Designing a minibinder against chorismate mutase

The target is chorismate mutase from Sphingomonas.

Target sequence: MLMLPATAANAAATIDAATPIRVMHTRYEAAMSAANALDEAKLELGDSPADRQRETRYEEAMEAADAEGDALRTAIFYQVPTTWTDALILQYHITVAHGLHTPGKEPPHEAAALTTAIDTLFDFIATEVNVDHEAIGDRFKAATMRVWNRRRFRTAELEG

Starting binder sequence: MPSEEEVERLKRRFKRRAYEVFKEVAEAAERSGDRDPELAKRLTLELWRKTTELIEELREALRR

Co-folded model of the target and the binder:
């Protein structure tokens, strides 16, 4: 329980840090940092039998951290962003997944999660820009239709 | 063709560089403090552009 004026401090903390995407991303950052630290520690090892055993333990720990990060990315892919920071986090993870996978070789459930995340990101952008008025009405309607048509087109490819 | 270990090293480097680009963009978004659709749009495009360059670099390195 915070002892500050609870209403103002709690509201600010809740607004700033509470989204599921932000929470999962923070855990992802910890996992990524751990894997990177182990990767750097490997560079200090020599060729002795003890160092080879240590290298194996570091590699196993890195693999576990990478697996945790991958699971967190998959979980993030199924979240709905509610702020622009959420959307940027989602976009970052979409980009990383896209770059890491050889097209057509990813596990099916990872491909499905990535497709879901792409659709969710475009739906958020279309909603937040409000294509009804003011800024860029016809252009945003066209962008919304491209997202919708892309979703239908990919479904047809998968079924075809 | 790079070895399995070299592939993993290239992917880890890519993840680190992509994260650095993301942090730069995210810090700019946090500084505004507002829900500014035009700023958010620019930051999204900037993130996309910079990380697309990193993806192209990774794929070229993997083709060697």

Nothing here has been measured: the structures and all effects on binding are computed predictions.

What does T44L+T52S do, given that the binder's T44, in helix 2, makes a backbone hydrogen bond to target Q91 and its T52 has no lasting contact? The mutant ranks higher than the start and becomes the incumbent, the design on which further substitutions are made. L44 keeps the bond and nestles among target W84, L88, Q91 and I125, while S52 stays unengaged. Elsewhere, binder D34 bonds to the backbone of target T85, and binder L47 meets target Y92. Leucine filling a hydrophobic patch is the likely explanation, though neither substitution is tested alone.

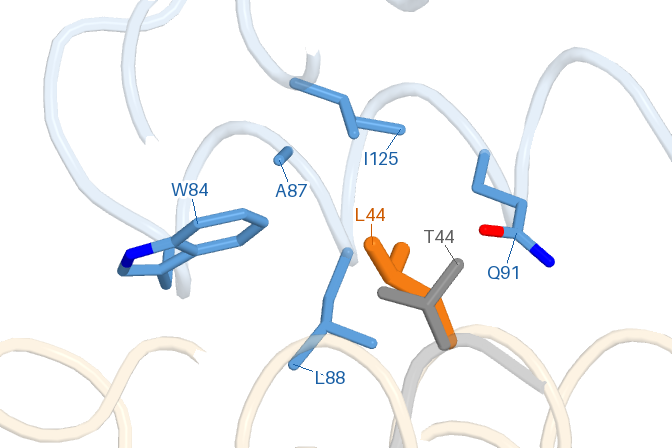
T44L beside target W84, A87, L88, Q91 and I125, with the old side chain gray, the new one orange and target residues blue. The close-ups each come from a single predicted structure, whose polar contacts are dashed; the discussion ignores those that don't recur across predictions.

The binder's A29, in helix 1, only grazes target T85 and L88, so how does A29I fare? It ranks higher and is carried forward. Isoleucine rests against target W84, T85 and L88, probably filling space that alanine is too short to occupy.

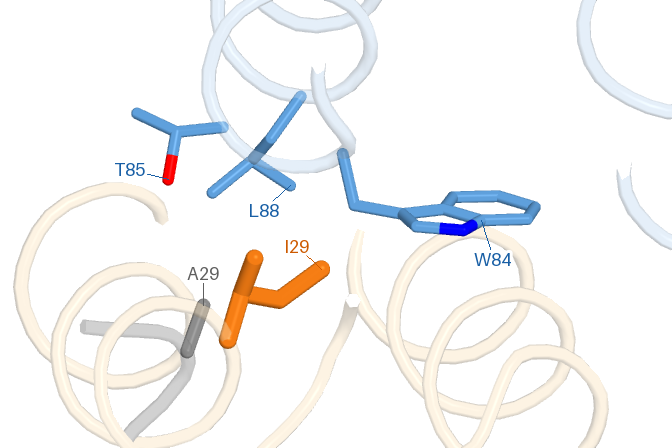
A29I with target W84, T85 and L88.

What about L47F, where the binder's leucine already lies against target L88, Q91 and Y92? This mutant ranks higher and takes over as the incumbent. Phenylalanine keeps those partners and adds target T95, although binder L44 loses touch with target A87. The broader ring seems to cover this stretch of target helix more fully.

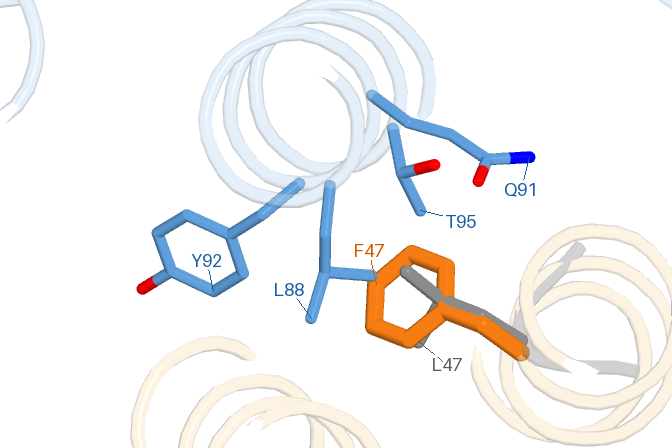
L47F with target L88, Q91, Y92 and T95.

With binder I29 now leaning on target W84 and L88, what comes of I29L? The ranking is about level, so isoleucine stays. Leucine touches the same residues, suggesting that either branching pattern fits.

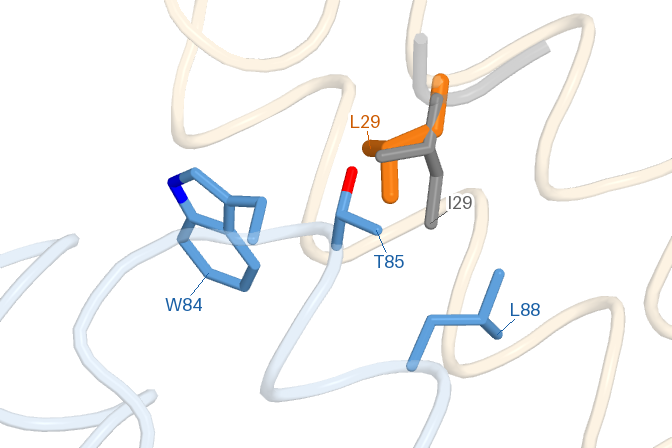
I29L near target W84, T85 and L88.

How does A40N affect helix 2, where the binder's alanine sits against target W84? It makes little difference, and the incumbent stands. Asparagine also meets the tryptophan, so this spot apparently tolerates a modest polar group.

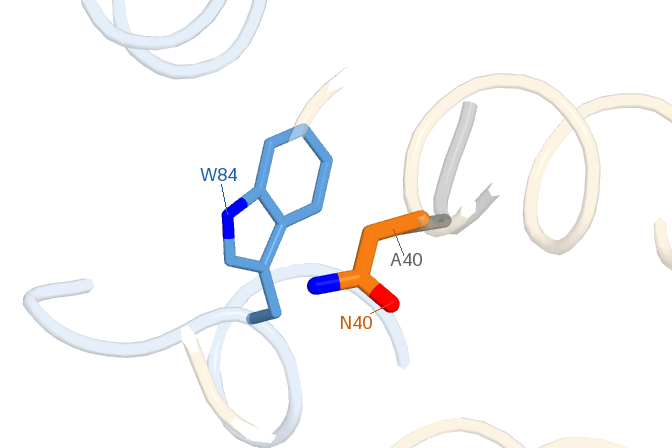
A40N beside target W84.

Binder R59 hydrogen-bonds to target H98 and the backbones of H98 and H101, and touches target P103. Where does R59H land? It ranks alongside the incumbent and is not kept. Histidine bonds to target R151 and the backbone of target G99, while binder I55 and L58 pick up target T95 and G99, respectively. The new contacts may offset the lost ones.

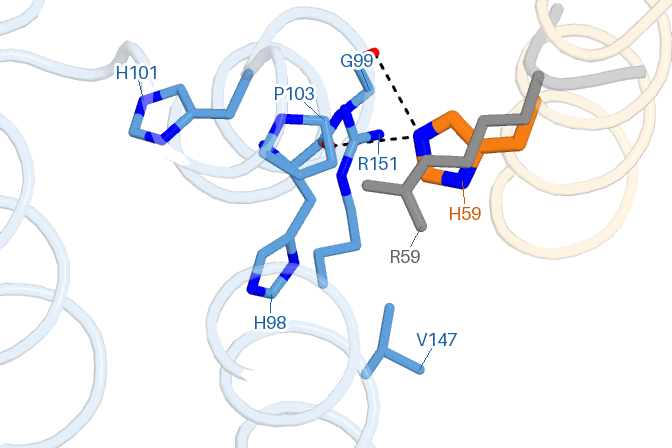
R59H among target H98, G99, H101, P103 and R151.

What happens when I29Y puts a ring in place of the binder isoleucine that touches target W84 and L88? The mutant ranks lower and is set aside. Tyrosine reaches the same residues, but binder E30 loses its hydrogen bond to target T85, and binder D34 lets go of target W84. Since leucine is tolerated here, the ring's bulk may be what disturbs these neighbours.

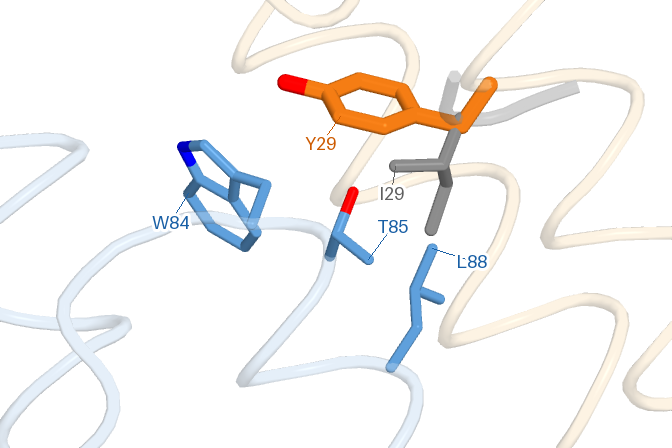
I29Y near target W84, T85 and L88.

Binder K15 lies along target V96 and L100, while D34, in the binder's loop, touches target W84 and bonds to its backbone. What follows from K15Q+D34R? The ranking hardly moves, and neither is adopted. Q15 keeps lysine's partners, R34 forms a salt bridge with target D16 instead, and binder K11 bonds to the backbone of target L100. The exchange may be even, or the substitutions may mask each other.

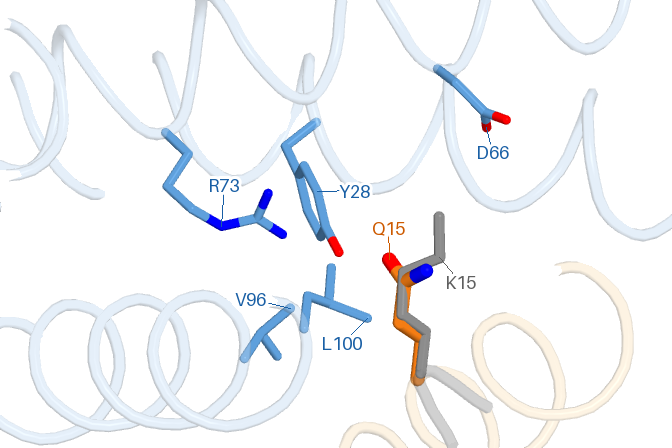
K15Q with target Y28, D66, R73, V96 and L100.

Does P37K matter, when the binder's proline rests on target W84? The mutant ranks about the same, so proline remains. Lysine keeps that contact and forms a salt bridge with target E128, but binder D34 loses its hold on W84, perhaps cancelling any benefit.

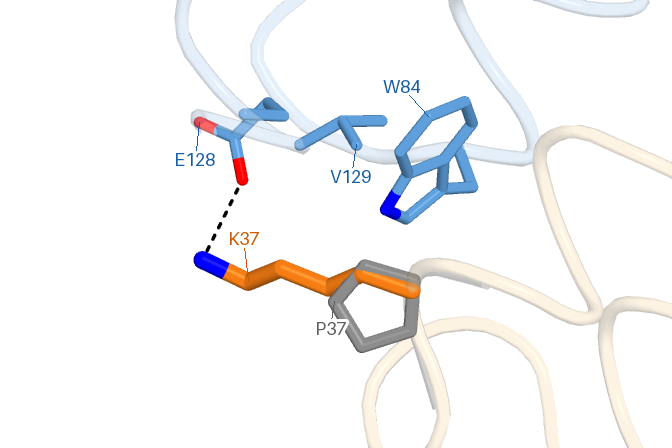
P37K with target W84, E128 and V129.

What should we expect of E38S, given that binder E38 has no persistent target contact? It comes out level, leaving the incumbent in place. Serine merely brushes target V129, probably too lightly to count.

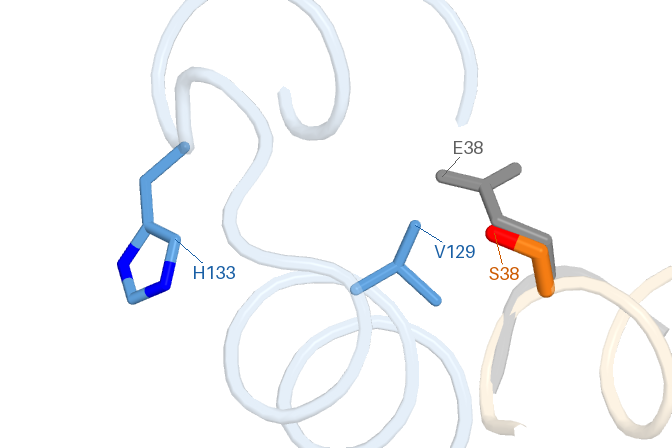
E38S near target V129 and H133.

And E38A, at that same unengaged binder glutamate? It ranks neither higher nor lower to any real extent, and is dropped. Alanine finds no steady partner either, suggesting that the charge here contributes little.

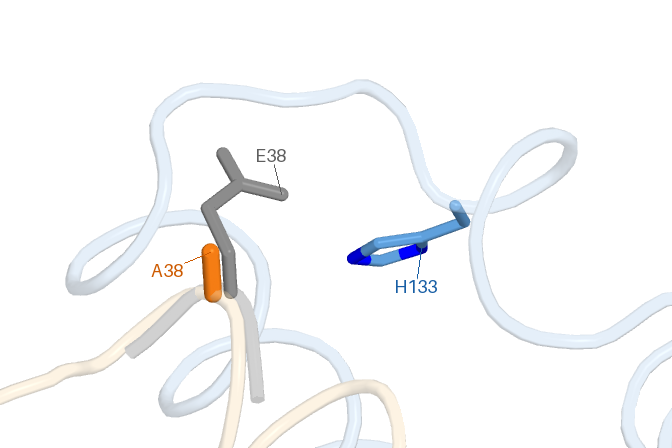
E38A near target H133.

Binder K11 touches target L100, and binder Y19 hydrogen-bonds to target E29 while lying against E29, M32 and Y92. How does K11V+Y19R compare? It ranks lower, and the incumbent holds. V11 still touches L100. R19 makes a salt bridge with E29 but gives up the ring's packing, and binder D34 no longer rests on target W84. A charge pair may be a poor replacement for an aromatic fit, though K11V could share the blame.

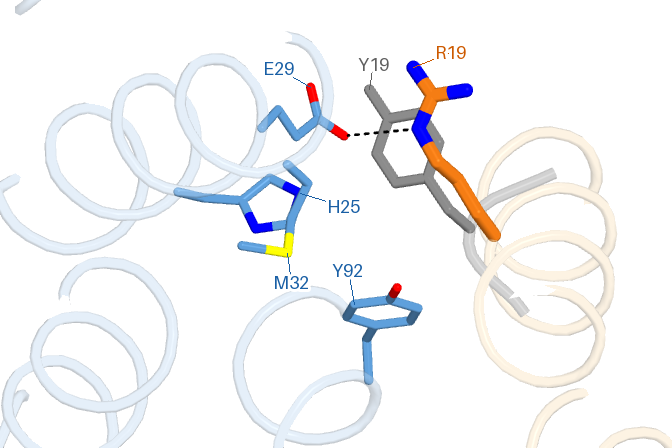
Y19R among target H25, E29, M32 and Y92.

What if E38D shortens the binder's free glutamate but preserves its charge? The ranking is essentially unchanged, and glutamate stays. Aspartate only skims target V129. Together with serine and alanine, this suggests a position with little say in the interface.

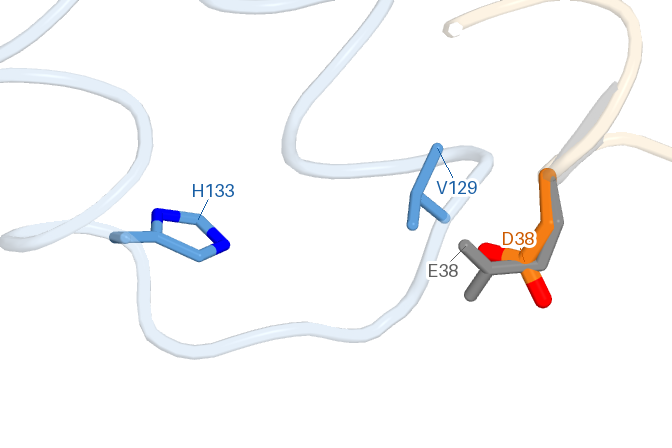
E38D near target V129 and H133.

Binder L44 contacts target W84, L88, Q91 and I125, with a backbone hydrogen bond to Q91. What does L44I bring? The two designs rank about equally, so leucine is retained. Isoleucine keeps W84, L88 and Q91 and gains target A87, but loses I125 and the bond, while binder D34 stops leaning on W84. Hydrophobic coverage may matter more here than its exact shape.

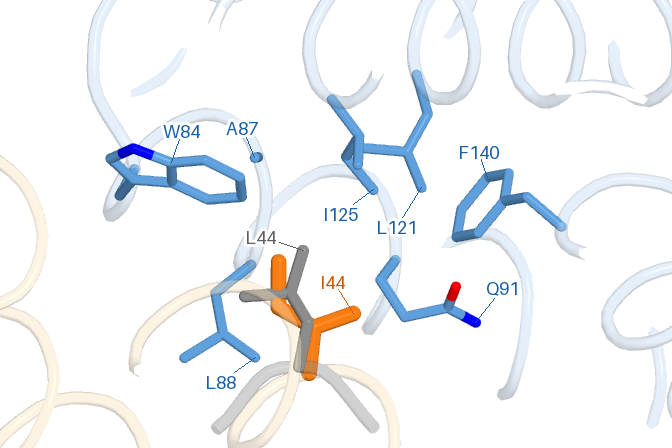
L44I among target W84, A87, L88, Q91 and I125.

How about R16N+L45I, where binder R16 touches target N36 and binder L45 has no stable partner? The pair roughly ties with the incumbent and goes no further. N16 hydrogen-bonds to N36 and I45 reaches target F140, but binder F47 slips off target T95. Gains and losses plausibly balance.

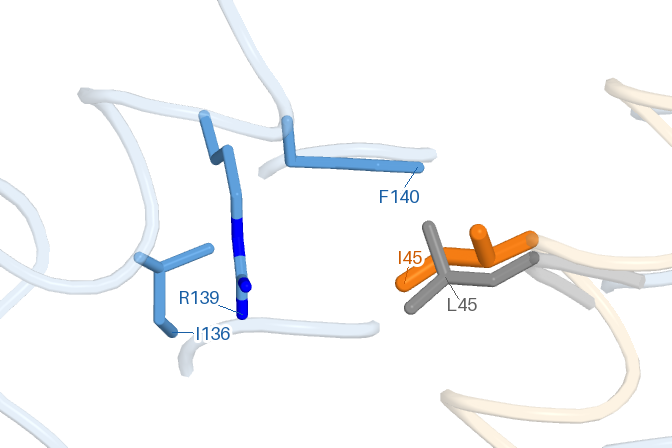
L45I with target I136, R139 and F140.

Binder A18 is just within reach of target Y92 and V96, so what is the effect of A18S? There is no appreciable shift, and alanine stays. Serine makes the same faint contacts, and its hydroxyl appears to add nothing.

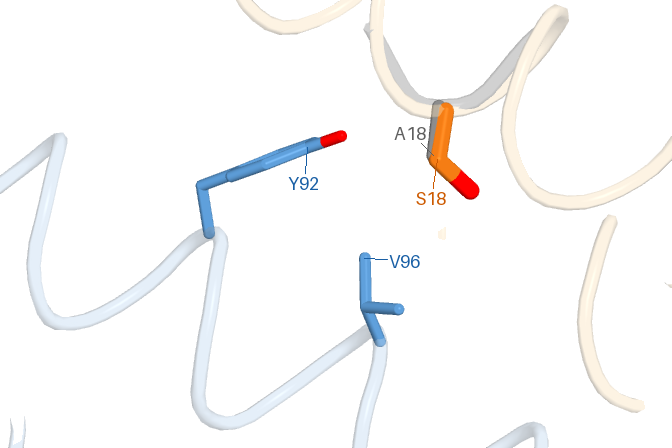
A18S near target Y92 and V96.

Binder Y19 bonds to target E29 and fits against E29, M32 and Y92, while binder A40 meets target W84. Where does Y19W+A40V place? It ranks far lower and is discarded. W19 still touches E29 and Y92 but loses M32 and the hydrogen bond. V40 keeps W84, yet binder I29 parts from that residue, and binder E30 and D34 lose their bonds to target T85 and W84. Tryptophan may fit tyrosine's site poorly, valine may crowd W84, or both; this mutant cannot separate them.

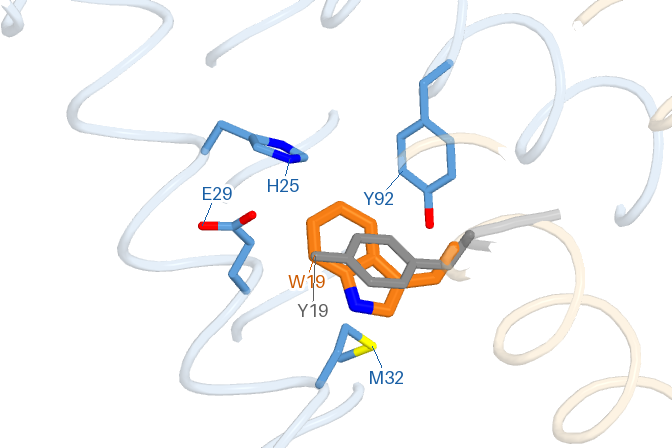
Y19W among target H25, E29, M32 and Y92.

The best design overall carries A29I+T44L+L47F+T52S. It ranks far higher than the start, and its interface is predicted with confidence.

Final binder sequence: MPSEEEVERLKRRFKRRAYEVFKEVAEAIERSGDRDPELAKRLLLEFWRKTSELIEELREALRR

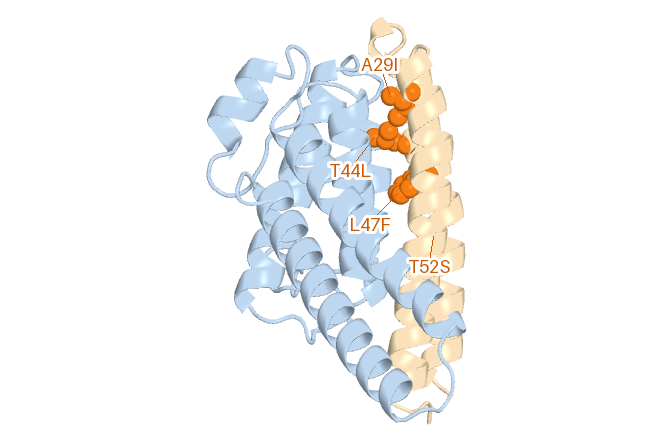
The final complex, with the target pale blue, the binder pale orange and side chains that differ from the start as orange spheres.

What, then, does this target want? The predictions favor hydrophobic coverage of its surface from W84 to T95. On the binder, that means isoleucine or leucine at 29 and 44, against target W84 and L88, and phenylalanine at 47, extending to target T95. They also appear to favor tyrosine at binder 19, which combines a hydrogen bond to target E29 with packing against M32 and Y92, though it is only ever replaced alongside another substitution.

The modelled interface also rests on binder F14 against target V96, G99 and L100, binder F22 against target H25, L88, I89 and Y92, and salt bridges from binder R12 and E30 to target D66 and R22, respectively. None of these is tested by substitution. Binder positions 18, 37, 38 and 59 accept the alternatives tried, without benefit.

The predictions argue against alanine or a bulky tyrosine at binder 29, and suggest caution with arginine or tryptophan at 19. They give no reason to chase new polar contacts around the rim when existing contacts are lost in exchange.